# Mutations in a minibinder modelled against a TetR-family regulator

The starting design was a 69-residue minibinder with three helices and an N-terminal loop, lying against the helical surface of a TetR-family transcriptional regulator from Alphaproteobacteria. All structures and binding effects described here came from computation rather than measurement.

Target sequence: MVSMEDQNKTGASPNRRQDIMDHAIDLFLMRGYAGTSMADLARACGIQKASLYHHFASKDALFVSCVTEGYEAATRLLEHIRDDASLSDTDRIRKAIATLYGVIVASPVGRMSPLIAEVGMQMPEVASRFYEVFMRNQHDVLNEIIDKGLMNGTFRAHDRLGMEHMVFGPIVTLSLSREMLASSDRRDEFFPVDAIRKSHTAMILTLLGQIGGAQEEAS

Starting design: MFYFFVSFKFLKELQKNKSPDEMLIKTFFVWAKKVGNEDLYKIVYNAFKELLGLTDEELEKIIKEVEDL

Backbone model:
């Protein structure tokens, strides 16, 4: 005798886990981390609280999964760009920066940037895991893309740590600024993403072509 | 967390932006000072003059708004 409630309680399908994370992102954005409970999440998903705990042991585990899996997807996109032999070295940079903007600024996970900062200050373990996923992996792939252009003679020698920060710093700053400094209906007025991304990309390509070569000509 | 902490420190100056270019200039120079070296700072300075056609006076005016952050 199998009831419809018993089938719903198993909640083992991959679609159920992803559905939980999607609802959780929405609730975290709406109510903040502290203002979201596992009971609220179960209600929003239309499932029993026990079924929710089958997928995620705690609110902390759920939040970490939402953040890390979102940024891991971005890393995979960067790896595909790195490995796309049809792209020029400059087109790899253009697509890489566009991908980072799409994830860090525009995506629902990117819009959680104030919450990531808040939670990270309160729970250093979450901050450490976010740093390892967001920063290390994505920095490494970006550096590999840049290295291909260095090997091909397209890009000039540069301060590697400085270059990493000139790419990621402005993107994170824009993400945080849009979420904290403007109402949702005025974000594009105060912080026009496409215009900023285009200028940012042009700046990066200039630095990659100017850093090593232009300084030697002056003397 | 480094990026978030640095971004928090100059959020109020970003509210004063008059254009997307001004936003980018302020952000780049804050980051160049915090994490770069003097050579990187000079390269960023010259790159903005070239890309945007700015005079030293125009660019220094914008940089001064975030110089002590």
């Amino acid at each position: 005798m199998v009831s419809m409630e018993d089938q719903n309680k198993t909640g083992a399908s991959p679609n159920r886990r992803q559905d939980i994370m999607d609802h959780a992102i929405d609730l975290f954005l709406m109510r903040g981390y502290a203002g979201t409970s596992m009971a609220d999440l179960a209600r929003a998903c239309g499932i029993q609280k026990a079924s929710l705990y089958h997928h995620f042991a705690s609110k902390d585990a759920l939040f970490v999964s939402c953040v890390t899996e979102g940024y891991e997807a971005a890393t995979r996109l960067l790896e595909h760009i790195r490995d796309d032999a049809s792209l020029s070295d400059t087109d790899r940079i253009r697509k890489a920066i566009a991908t980072l903007y799409g994830v860090i600024v525009a995506s629902p996970v990117g819009r959680m940037s104030p919450l990531i900062a808040e939670v990270g200050m309160q729970m250093p373990e979450v901050a450490s895991r976010f740093y390892e996923v967001f920063m290390r992996n994505q920095h490494d792939v970006l550096n590999e893309i840049i290295d291909k252009g260095l090997m091909n003679g397209t890009f000039r020698a540069h301060d590697r740590l400085g270059m990493e920060h000139m790419v990621f710093g402005p993107i994170v700053t824009l993400s945080l600024s849009r979420e904290m400094l403007a109402s949702s209906d005025r974000r594009d007025e105060f912080f026009p993403v496409d215009a900023i991304r285009k200028s940012h990309t042009a700046m990066i390509l200039t630095l990659l072509g100017q850093i090593g070569g232009a300084q030697e000509e002056a003397s | 967390m480094f990026y978030f902490f640095v971004s928090f420190k100059f959020l109020k100056e970003l509210q004063k932006n008059k254009s997307p270019d001004e936003m980018l200039i302020k952000t780049f120079f804050v980051w160049a000072k915090k994490v770069g070296n003097e050579d990187l700072y000079k390269i960023v300075y010259n790159a903005f003059k070239e890309l945007l056609g700015l005079t030293d006076e125009e660019l220094e005016k914008i940089i001064k708004e975030v110089e002590d952050l």

The binder's second helix crossed the middle of the site, where its Thr27, Phe28 and Trp31 met target Pro170. Its first helix reached target Met180 and Leu181, its third covered target Met203 and Leu207, and its N-terminal loop extended past target His165 and Val172. Each variant was made from, and compared with, the best design up to that point, termed the baseline.

## F28N and V44F

When F28N and V44F were made together, predicted recognition of the target deteriorated. Binder Phe28 had nestled among target Met166, Pro170, His200 and Met203, while binder Val44 had touched target Leu207. The variant could not be placed reliably. A small polar asparagine may have left the largely nonpolar patch unfilled, or phenylalanine may have crowded the third helix, but the effects could not be separated. Neither mutation was kept.

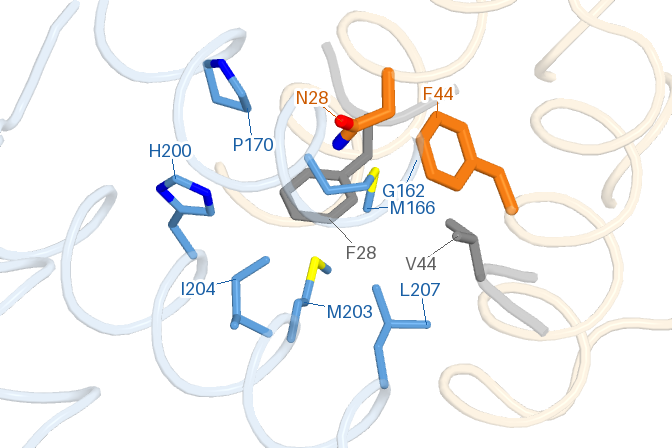
F28N and V44F near target Met166, Pro170, Met203 and Leu207, with old side chains in gray, new ones in orange and target residues in blue. Here and below, any dashes link polar atoms that lie close in one sampled model; some don't hold up in repeat predictions, and the text doesn't count them.

## K34H

As far as predicted binding went, K34H was beneficial. Neither lysine nor histidine at this position in the binder's second helix touched the target consistently. Elsewhere, binder Asn37 settled against target Asp159, while binder Phe5 and Leu40 left target Met121 and Gly162, respectively. These shifts did not clearly explain the gain. The variant became the baseline.

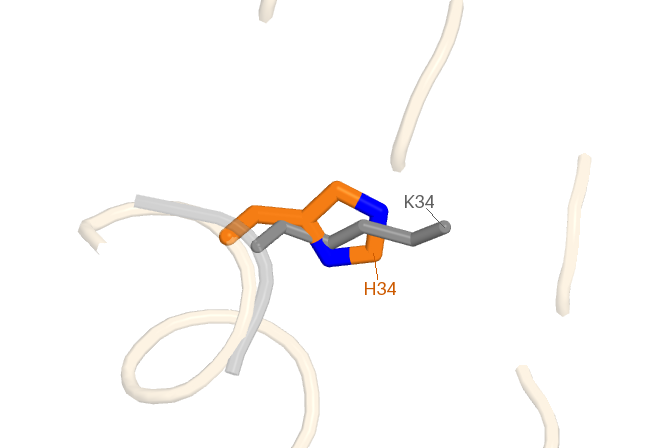
K34H, with no target residue close enough to be drawn.

## M23A

All told, the M23A variant was predicted to bind far more weakly. Met23, in the binder's second helix, had reached target Leu174 and Phe191, and with alanine there the model found no dependable binding arrangement. A methyl group probably could not span the space that the long, flexible methionine had filled between these hydrophobic residues. Met23 was retained.

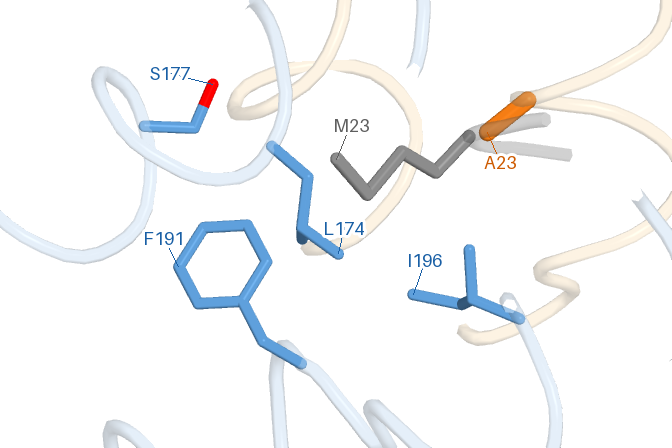
M23A beside target Leu174, Ser177, Phe191 and Ile196.

## F48Y

The modelled interface after F48Y was plausibly about as stable as before. Both rings rested against target Met203 from the binder's third helix, and the added hydroxyl found no hydrogen-bond partner on the target. Binder Leu11 meanwhile exchanged target Leu176 for Leu181. The shared aromatic ring seemed sufficient here, and the baseline kept Phe48.

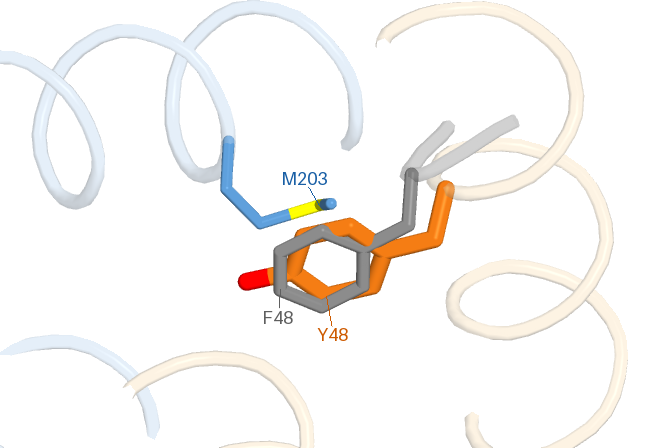
F48Y beside target Met203.

## S7H

S7H marked a large predicted regression from the baseline. Ser7, in the binder's N-terminal loop, had sat against target Thr173 and hydrogen-bonded to it. The histidine variant had no well-defined position on the target. Although imidazole can also form hydrogen bonds, it was probably too bulky for a space that suited serine. The mutation was discarded.

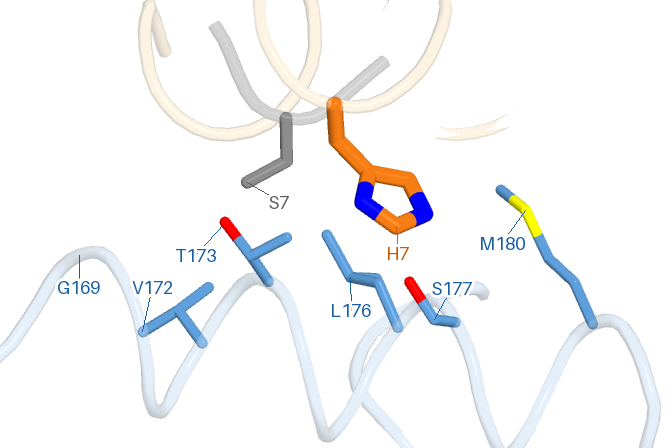
S7H near target Val172, Thr173, Leu176 and Ser177.

## V35H

With V35H in place, predicted recognition of the target improved. Val35, late in the binder's second helix, had touched target Gly162 and His165. Histidine preserved those contacts, reached target Leu161 and hydrogen-bonded to target Asp159, suggesting that a longer polar side chain could exploit this acidic edge of the site.

Elsewhere, binder Asp21 gained a hydrogen bond to target Ser199, whereas binder Tyr3 lost its bonds to target His139 and His165. The gain therefore need not have been wholly local. V35H entered the baseline.

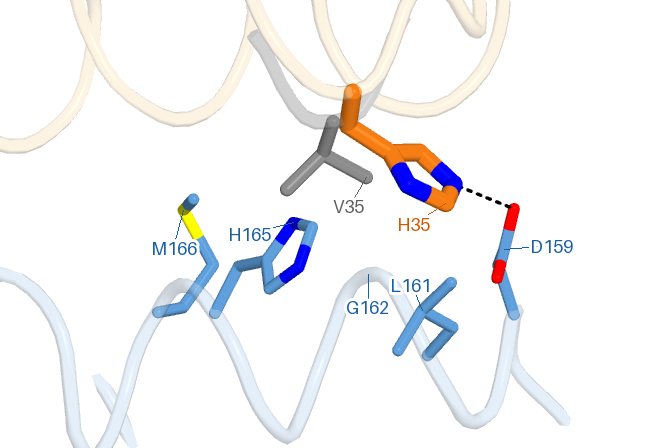
V35H beside target Asp159, Leu161, Gly162 and His165.

## L11F and W31Y

In terms of predicted binding, the combination of L11F and W31Y was beneficial. In the binder's first helix, Leu11 had touched target Leu176, Ser177 and Met180. Phenylalanine gave up Leu176 but extended to Leu181 and Phe191, plausibly covering that hydrophobic patch better.

In the second helix, Tyr31 stayed against target Gly169 and hydrogen-bonded to target Thr173, as Trp31 had, but lacked tryptophan's bond to the Gly169 backbone. Binder Tyr3 also regained its bond to target His165. Neither mutation could be credited alone, and both were carried forward.

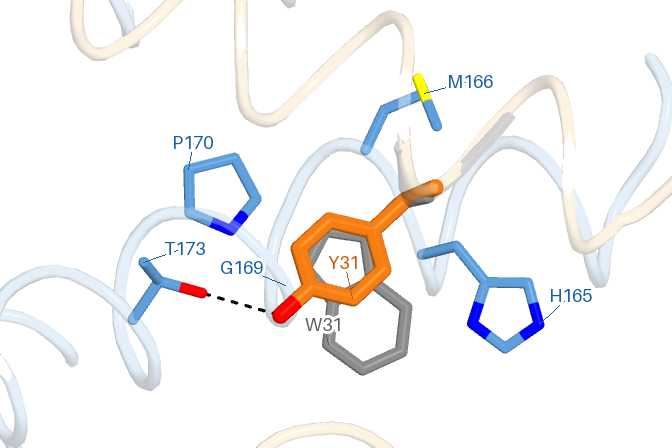
W31Y near target Gly169, Pro170 and Thr173.

## M23A in the Phe11 and Tyr31 background

Overall, M23A was again expected to weaken binding greatly. In this baseline, binder Met23 was surrounded by target Thr173, Leu174, Phe191 and Ile196, and shortening it once more left the complex without a reliable model. The intervening gains had not compensated, which supported a role for methionine as a hydrophobic anchor. The baseline was unchanged.

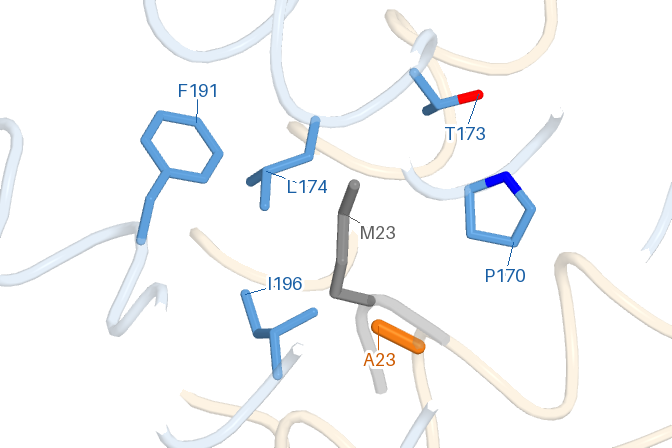
M23A among target Thr173, Leu174, Phe191 and Ile196.

## F8L, Q15L, H35V and D68G

After F8L, Q15L, H35V and D68G, the computed interface was plausibly more stable. In the binder's first helix, Leu8 lost the contacts that Phe8 had made with target Leu176 and Met180. Leu15 kept glutamine's contact with target Phe190 and added Phe191, a reasonable match between an aliphatic side chain and aromatic rings. Restoring Val35 removed the hydrogen bond to target Asp159 and left only the contact with His165. Near the binder's C-terminus, neither Asp68 nor Gly68 engaged the target steadily.

The N-terminal loop also shifted: binder Phe4 reached target Met135, and binder Val6 met target Thr173 and Leu176, while binder Tyr3 and Ser7 lost their hydrogen bonds. The set became the baseline. Its gain could not be assigned to any one mutation, although His35 was evidently dispensable in this combination.

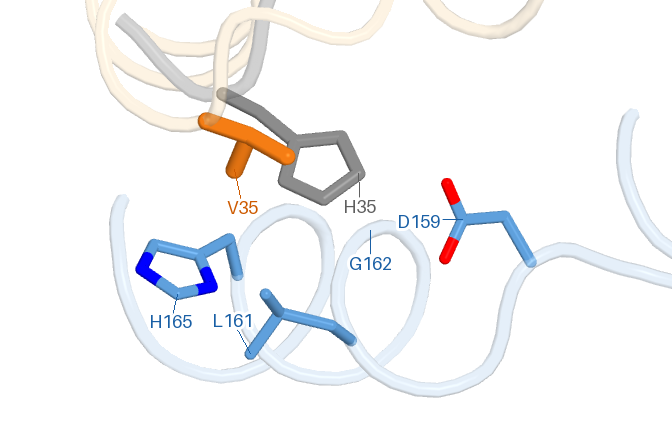
H35V beside target Asp159, Leu161, Gly162 and His165.

## L14G

Relative to the baseline, L14G was a predicted regression. Leu14, in the binder's first helix, had leaned on target Phe191, which glycine scarcely reached. Removing the side chain probably cost hydrophobic burial, and glycine may also have loosened the helix. The N-terminal loop recovered the Tyr3 and Ser7 hydrogen bonds but lost its new Phe4 and Val6 contacts. Leu14 was kept.

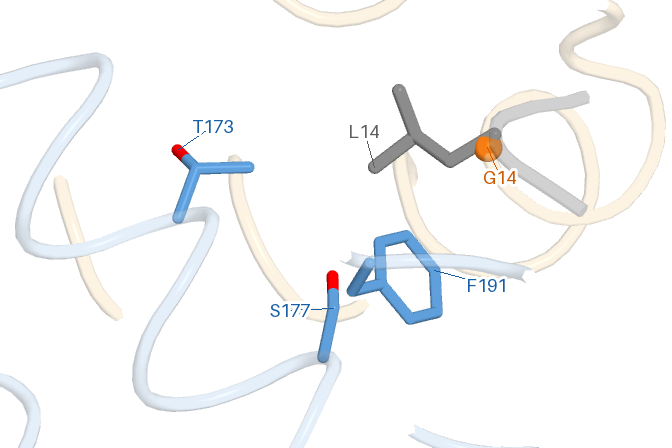
L14G near target Thr173, Ser177 and Phe191.

## L15K

Once L15K was introduced, modelled recognition of the target worsened. Binder Leu15 had lain against target Phe190 and Phe191, whereas lysine only grazed them and Leu181. A flexible, charged side chain was presumably a poorer match for this nonpolar patch. The N-terminal contacts shifted just as they had with L14G, so that shift was not specific to lysine. Leu15 remained.

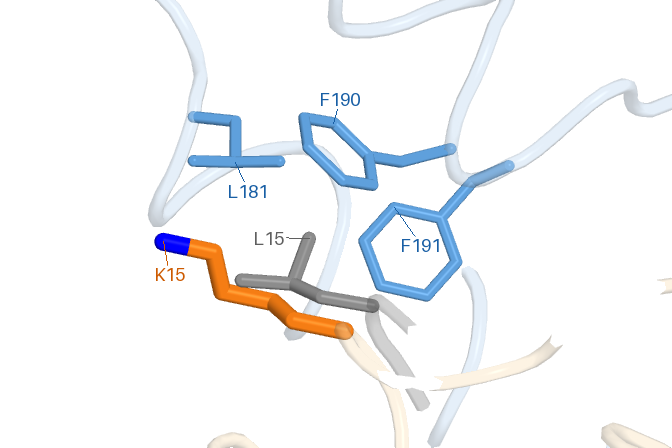
L15K beside target Leu181, Phe190 and Phe191.

## K42Q

For predicted binding, K42Q was essentially neutral. Neither side chain at this position in the binder's third helix made persistent contact with the target, so removing the positive charge apparently cost the interface little. The mutation was not adopted.

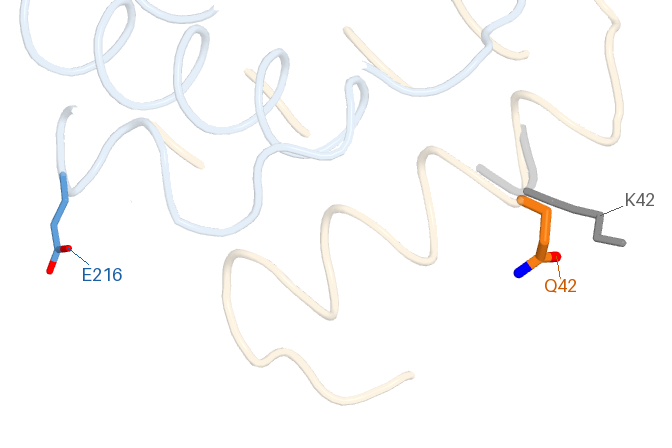
K42Q with target Glu216.

## L15A and F28M

Taken together, L15A and F28M gave a variant predicted to bind more weakly. Binder Ala15 merely brushed the aromatic patch that leucine had covered. Binder Phe28 had spanned target Met166, Pro170, His200, Met203, Ile204 and Leu207, but Met28 retained only Met166 and Met203. Binder Phe4 and Val6 also lost their recently gained contacts. Hydrophobic character without enough bulk seemed inadequate, though the share of each mutation was unresolved. Both were dropped.

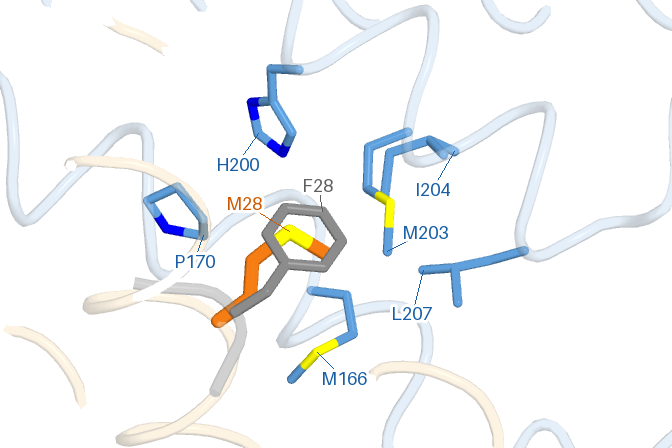
F28M among target Met166, Pro170, His200, Met203, Ile204 and Leu207.

## A32W

The modelled interface after A32W was plausibly much less stable. Ala32, in the binder's second helix, had made only glancing contact with target Met166, and tryptophan added no more. Binder Pro20 and Leu24 both lost target Ile196, Pro20 met target Pro192 instead, and binder Phe4 left target Met135. The large indole may have disturbed the binder's own packing or seating, but the contacts did not establish why the loss was so large. Ala32 was retained.

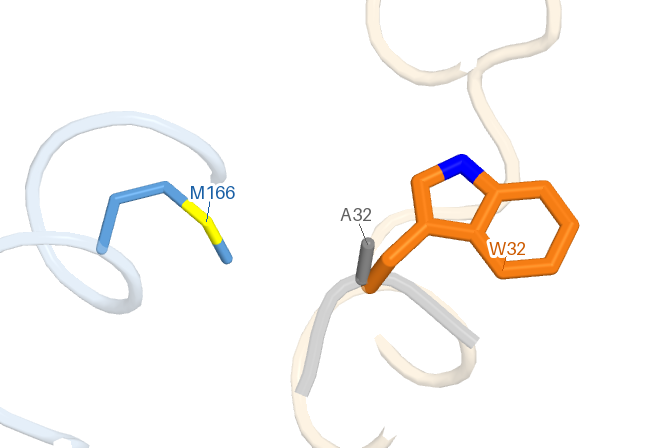
A32W near target Met166.

## N37D

N37D brought about no appreciable predicted change from the baseline. Asn37, in the loop between the binder's second and third helices, had hydrogen-bonded to target Asp159. Aspartate instead placed a negative charge near that carboxylate. The expected penalty did not appear, perhaps because water could screen this peripheral pair. The baseline kept Asn37.

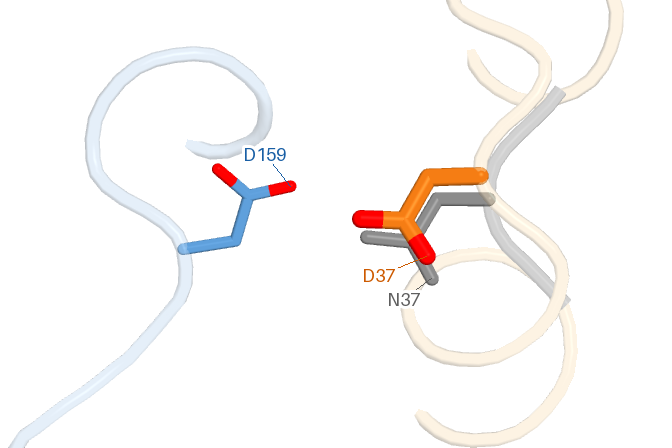
N37D beside target Asp159.

## L24D

When L24D was made, predicted recognition of the target deteriorated sharply. Leu24, in the binder's second helix, had fitted among target Pro170, Ile196, Ser199 and His200. No trustworthy arrangement emerged for the variant. Aspartate probably both removed hydrophobic contact and forced a charge into a sheltered position. The mutation was rejected.

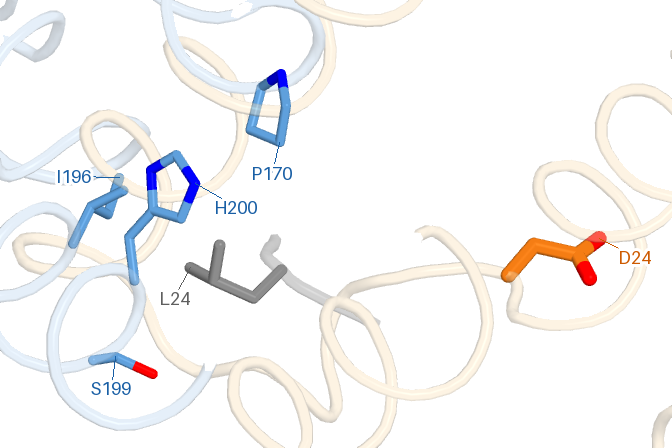
L24D laid onto the earlier design's pose, near target Pro170, Ile196, Ser199 and His200.

## The resulting design and the target's preferences

The best design carried F8L, L11F, Q15L, W31Y, K34H and D68G, with position 35 back at its original valine. It was predicted to bind far better than the starting design, and its interface was modelled with confidence.

Final design: MFYFFVSLKFFKELLKNKSPDEMLIKTFFVYAKHVGNEDLYKIVYNAFKELLGLTDEELEKIIKEVEGL

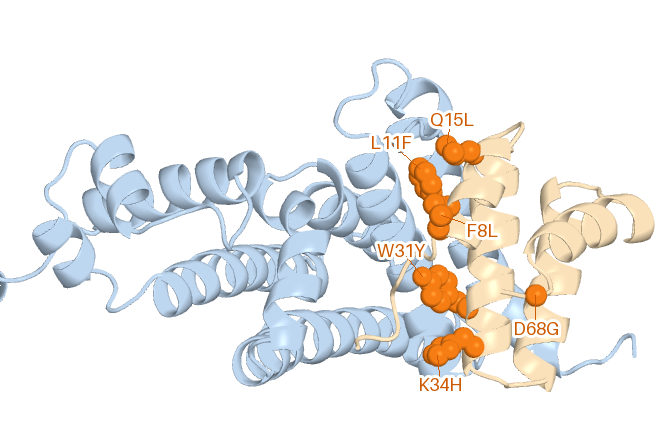
The whole final complex, with the target in pale blue, the binder in pale orange and side chains that differ from the start as orange spheres.

The predictions favored a hydrophobic core supplied by the binder's second helix: a long nonpolar Met23 against target Leu174, Phe191 and Ile196, and Leu24 against target Pro170 and His200. They also pointed to a broad ring at binder position 28, spanning target Met166 to Leu207, although that position was never changed alone. On the first helix, they favored Leu14 and Leu15 over the target's Phe190 and Phe191 patch, with Phe11 alongside in the best design.

Near target Thr173, the models preferred a small serine to histidine at binder position 7 and accommodated a hydrogen-bonding aromatic residue at 31. Binder positions 37, 42 and 48 tolerated the substitutions tried, and hydrogen bonding to target Asp159 appeared optional. The predictions argued against truncating the hydrophobic anchors, placing charge at binder positions 15 or 24, and adding bulk at 7 or 32.